Side-chain preferences of a minibinder against a bacterial tautomerase

The target is a bacterial tautomerase. The site is a mostly helical surface where hydrophobic side chains lie among many acidic ones, with loop residues at its edge.

Target sequence: MPHLQFEFNRSLTDSDKIEFAEDVRQLFSDVMDTGTDHISISIREYGTYNLSIGRADEPKKGIAVVNADIREGRTMEQRRTLCLGFMDLIEDRWNLPKEQMYVTLTEHKGEDFHLLERYLASWQEGEDPLAD

Starting binder, 92 residues: SEVPTEEELAVLNRKLAAVRALFRKYRRRQREGASFDDLEVVLQQIAAALEPAREAAAGSRASRSRVNRVGIRYRALVWLYNRAREEDRRRQ

Binder helix 3 makes most of the contacts, lying across target Leu27, Val31, Thr81 and Leu89, while helix 1 reaches target Asp30 and Asp33. All the structures and binding effects here are computed predictions, not measurements. Mutations are always in the binder, and each mutant is compared with its parent, the best design up to that point.

1. Within the binder, the I72Y change sharply decreases predicted affinity. Ile72, on helix 3, rests against target Asp88 and Leu89, and with tyrosine there the complex has no reliable predicted arrangement. The ring is probably too large to fit against the target helix.

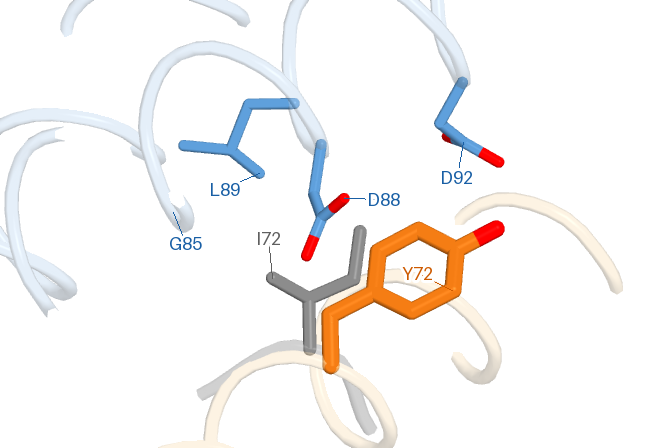
I72Y overlaid on the parent's pose near target Gly85, Asp88, Leu89 and Asp92, with the old side chain gray, the new one orange and target residues blue. Throughout, dashed lines are the polar contacts of just the one model drawn; the text follows the consensus of the predictions, so the two can differ.

2. The A76D complex is predicted to be far weaker than the parent's. Ala76, a turn further along helix 3, only grazes target Leu27, Val31 and Thr81, and the mutant cannot be placed with confidence. Burying a larger, charged group beside those mostly nonpolar residues is likely to be costly.

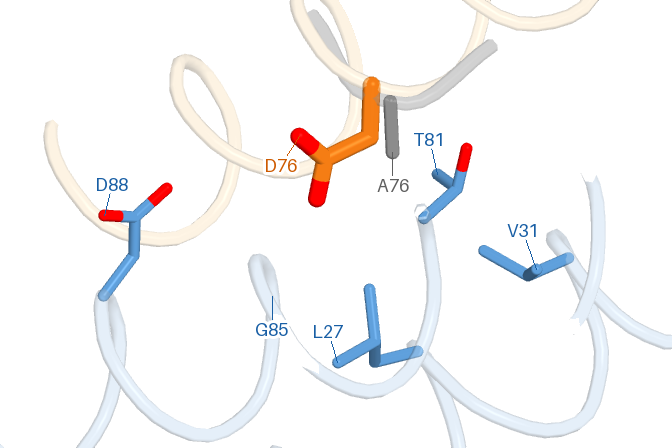
A76D overlaid on the parent's pose, with target Leu27, Val31, Thr81, Gly85 and Asp88.

3. The I72F mutant should bind much less tightly than the parent. Isoleucine's packing against target Asp88 and Leu89 gives way to an uncertain binding mode. Phenylalanine lacks tyrosine's hydroxyl, so the ring itself looks like the shared problem.

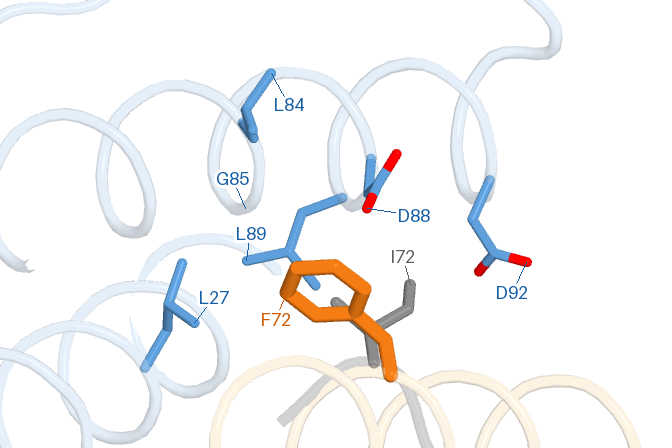
I72F overlaid on the parent's pose, with target Leu27, Gly85, Asp88 and Leu89.

4. For A76Y, the computed call is strongly unfavorable. Alanine's light contact with target Leu27, Val31 and Thr81 might suggest room to fill, but tyrosine yields no dependable pose. Since an uncharged replacement also fares badly, size is the likelier limit.

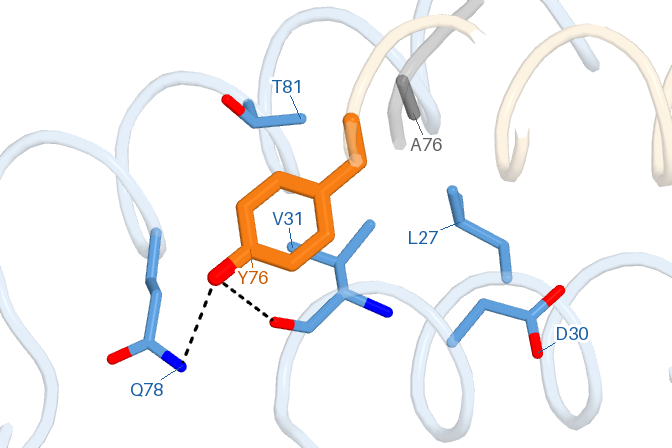
A76Y with target Leu27, Asp30, Val31, Gln78 and Thr81.

5. The predicted binding outlook for R27K is positive. On helix 1, Arg27 forms a salt bridge with target Asp33 and hydrogen bonds to target Ser29 and the Thr34 backbone. Lysine keeps the bridge and bonds to the target's Asp30 backbone instead, while binder Ser65 gains a hydrogen bond to target Asp92. The shorter cation may let the binder settle more comfortably. This mutant becomes the parent.

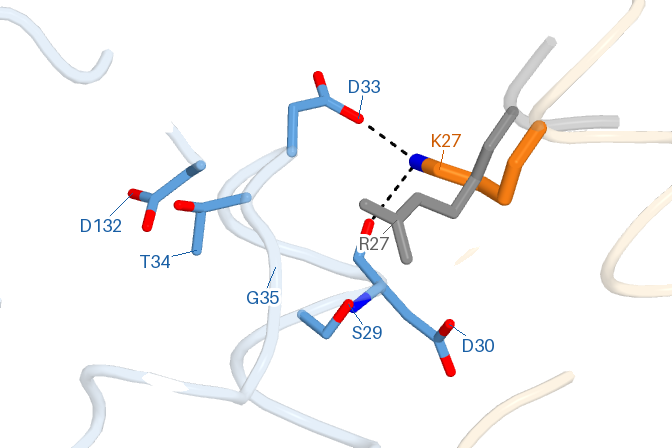
R27K with target Ser29, Asp30, Asp33 and Thr34.

6. The R83A change increases the binder's modelled affinity. Arg83, on helix 3, has a salt bridge to target Glu77 in the starting design, but in the current parent it merely packs against that residue. Alanine keeps the packing, perhaps without the cost of ordering a long, flexible side chain. R83A is carried forward, making the parent R27K/R83A.

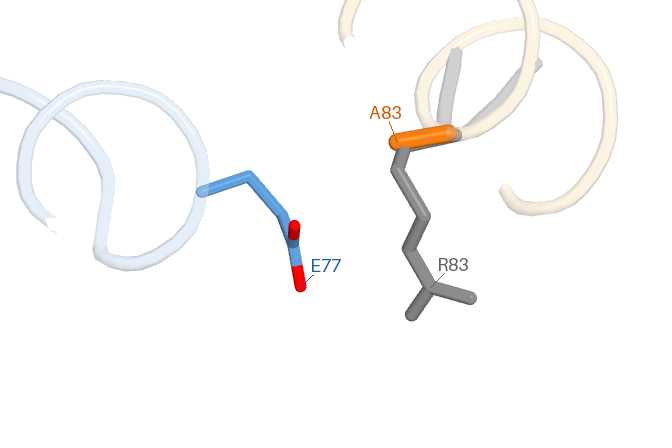
R83A beside target Glu77.

7. The N68I complex is expected to be less tight than the parent's. Asn68, on helix 3, hydrogen bonds to target Asp92, which isoleucine can only brush. Elsewhere, binder Arg75 gains a salt bridge to target Asp88, but binder Trp79 loses its hydrogen bond and packing with target Thr81. A polar partner seems to suit the carboxylate better.

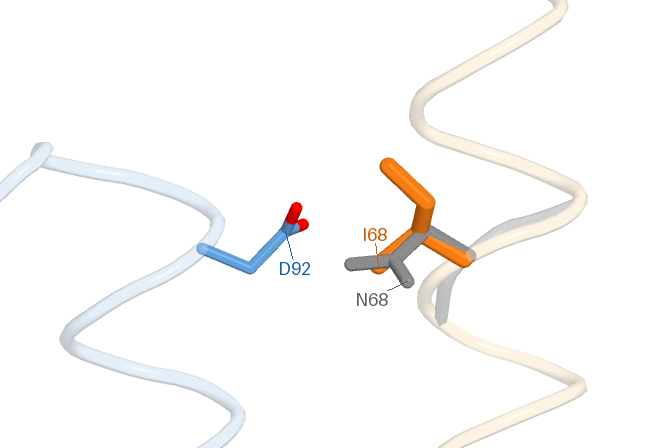
N68I beside target Asp92.

8. The L80P mutant should bind far more weakly than the parent. Binder Leu80 nestles among target Val31, Glu77, Gln78 and Thr81, and no trustworthy pose emerges with proline. Proline lacks both leucine's reach and a backbone NH, so it probably gives up packing and distorts helix 3.

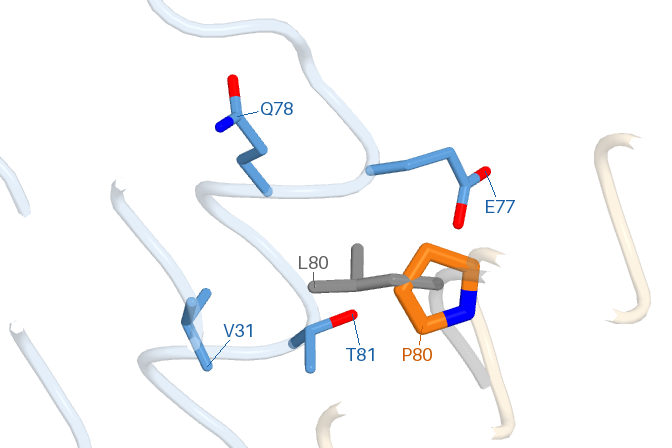
L80P overlaid on the parent's pose, with target Val31, Glu77, Gln78 and Thr81.

9. For I72V, the predicted effect on binding is unfavorable, though less severe than with the aromatics. Valine still meets target Asp88 and Leu89 and adds Gly85, while binder Arg69 gains packing against target Arg93. These contacts do not clearly explain the drop; isoleucine's extra carbon may simply fill the space better.

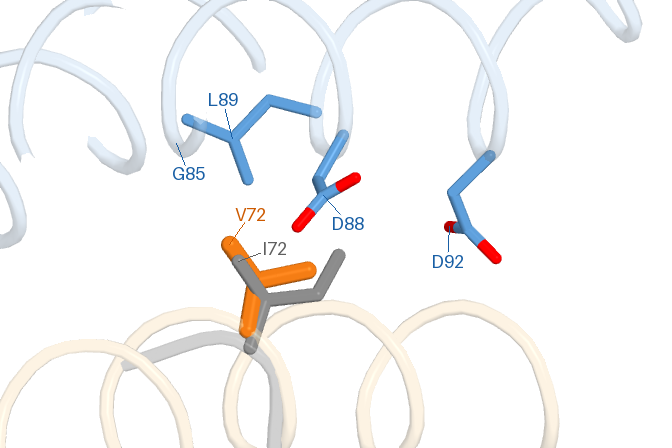
I72V with target Gly85, Asp88, Leu89 and Asp92.

10. The computed outlook for I72F, now on the R27K/R83A parent, is strongly negative. Once again, trading away the isoleucine that lies against target Asp88 and Leu89 leaves no convincing pose. The mutations at 27 and 83 apparently make no room for a ring here.

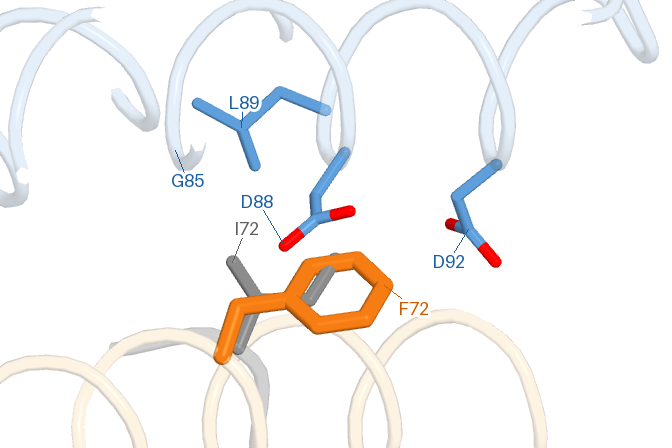
I72F with target Gly85, Asp88, Leu89 and Asp92.

11. The A76L change greatly lowers predicted affinity. Leucine is chemically a reasonable match for the patch that alanine skims, target Leu27, Val31 and Thr81, yet the binder's placement becomes uncertain. With acidic, aromatic and aliphatic replacements behaving alike, the helices probably approach too closely for a large side chain.

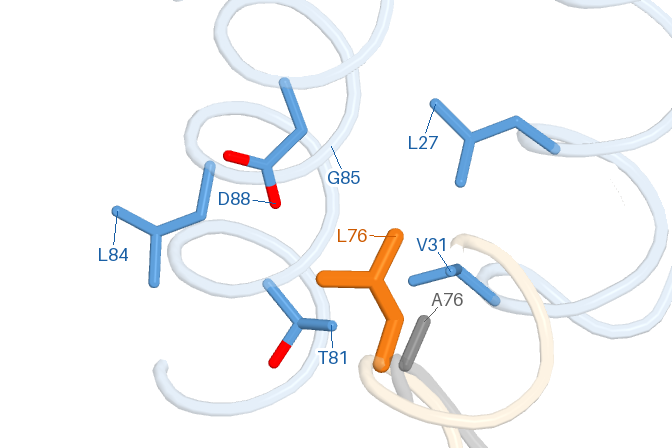
A76L with target Leu27, Val31, Thr81, Leu84 and Gly85.

12. The L80M complex is modelled as much weaker than the parent's. Methionine retains leucine's contacts with target Glu77, Gln78 and Thr81 but loses Val31, and a new salt bridge from binder Arg75 to target Asp88 does not make up the difference. Taken with the proline result, this suggests that leucine's branched shape and its contact with target Val31 matter more than hydrophobicity alone.

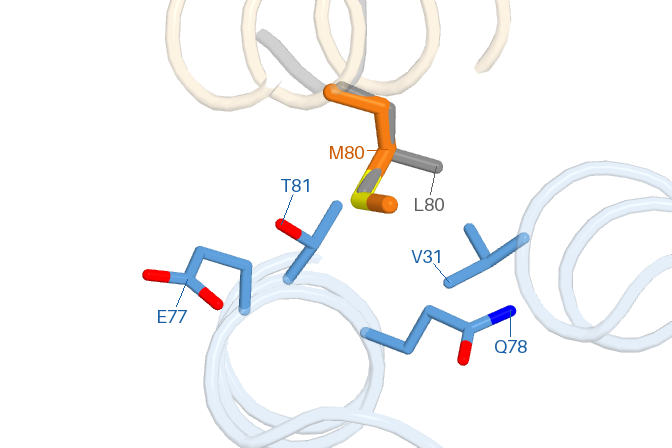
L80M with target Val31, Glu77, Gln78 and Thr81.

13. The F23I mutant should bind much more tightly than the parent. Phe23, on helix 1, presses against target Asp30, whereas isoleucine hardly reaches it. Binder Leu77 also loses contact with that aspartate, and binder Asn68 gains packing on target Asp92. One plausible reading is that the Asp30 carboxylate benefits from less nonpolar crowding. The parent is now F23I/R27K/R83A.

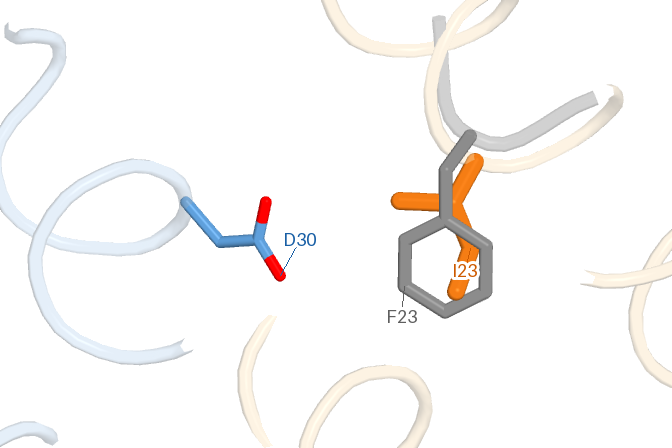
F23I beside target Asp30.

14. For R69K, the computed verdict is strongly unfavorable. At this helix 3 position, both side chains form a salt bridge with target Asp23 and sit near the like charge of target Arg93. Arginine also lies against target Leu89, while lysine packs against Asp23 instead. Charge alone seems insufficient, and arginine's reach and flat guanidinium may supply the rest.

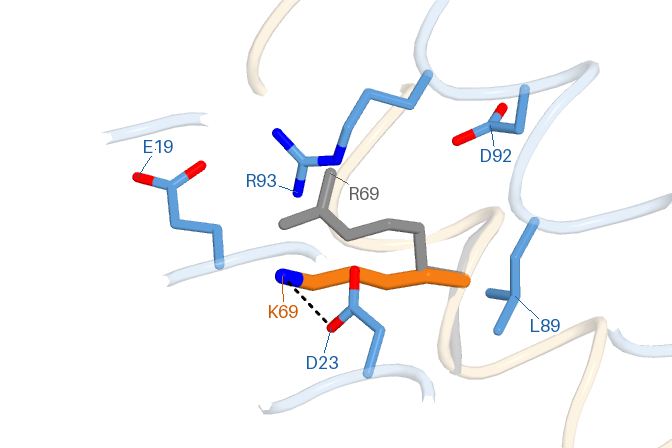
R69K with target Glu19, Asp23, Leu89, Asp92 and Arg93.

15. The predicted outlook for K27F is very negative. Phenylalanine still touches target Asp30 but gives up lysine's hydrogen bond to that backbone and its salt bridge to target Asp33. Binder Leu80 also loses contact with target Glu77. Arginine and lysine both pair with Asp33, so this spot appears to call for a cation.

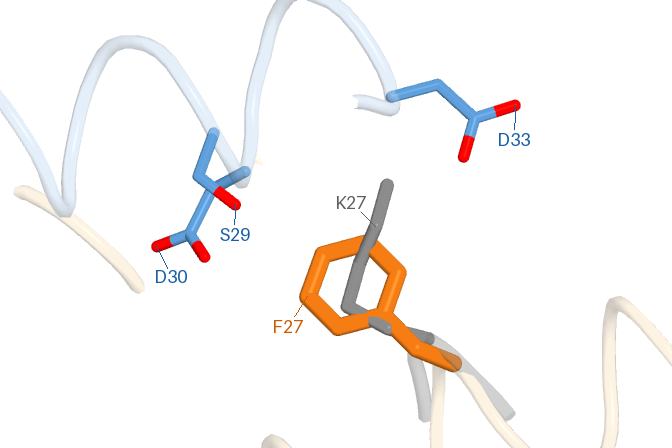
K27F with target Ser29, Asp30 and Asp33.

16. The I23R change sharply reduces expected affinity. Where isoleucine scarcely meets target Asp30, arginine packs against it and forms a salt bridge. However, binder Arg73 loses its own bridge to Asp30 and its hydrogen bond to target Gln26, engaging target Asp23 and Leu27 instead. Packing on target Asp92 also passes from binder Asn68 to Ile72. The new arginine probably competes with Arg73 and, like phenylalanine, crowds the aspartate.

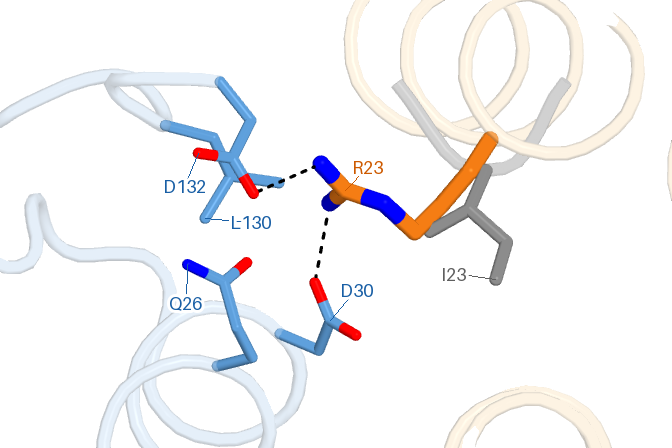
I23R with target Gln26, Asp30, Leu130 and Asp132.

The best design overall is F23I/R27K/R83A, which has a confidently modelled interface and is predicted to bind far better than the starting binder.

Final sequence: SEVPTEEELAVLNRKLAAVRALIRKYKRRQREGASFDDLEVVLQQIAAALEPAREAAAGSRASRSRVNRVGIRYRALVWLYNAAREEDRRRQ

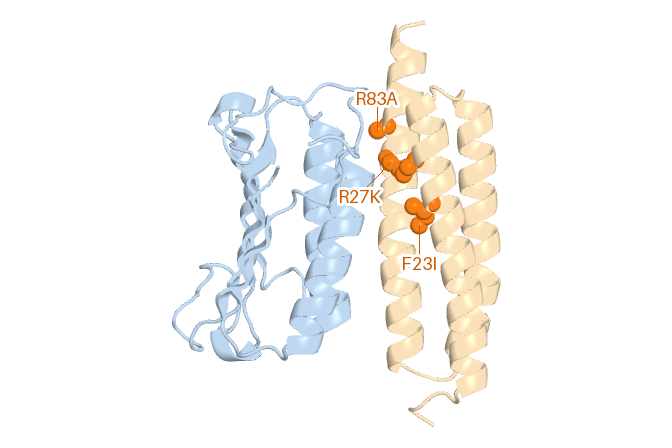
The whole final complex, with the target pale blue, the binder pale orange and the side chains changed by F23I/R27K/R83A as orange spheres.

For this target, the predictions favor a closely fitted helix 3, with isoleucine at 72 against target Asp88 and Leu89, a small alanine at 76, and leucine at 80 reaching target Val31. Around that core, they favor binder Lys27 pairing with target Asp33, binder Asn68 hydrogen bonding to target Asp92, and binder Arg69 spanning target Asp23 and Leu89. Binder Arg73 (to target Gln26 and Asp30) and Trp79 (to target Glu77 and Thr81) also carry the modelled interface, although no mutant tests them.

At binder positions 23 and 83, the predictions prefer the more compact isoleucine and alanine, respectively. They argue against aromatics or valine at 72, bulk at 76, proline or methionine at 80, lysine at 69, hydrophobic replacements at 27 and 68, and a large side chain at 23 that crowds target Asp30, even one offering a salt bridge.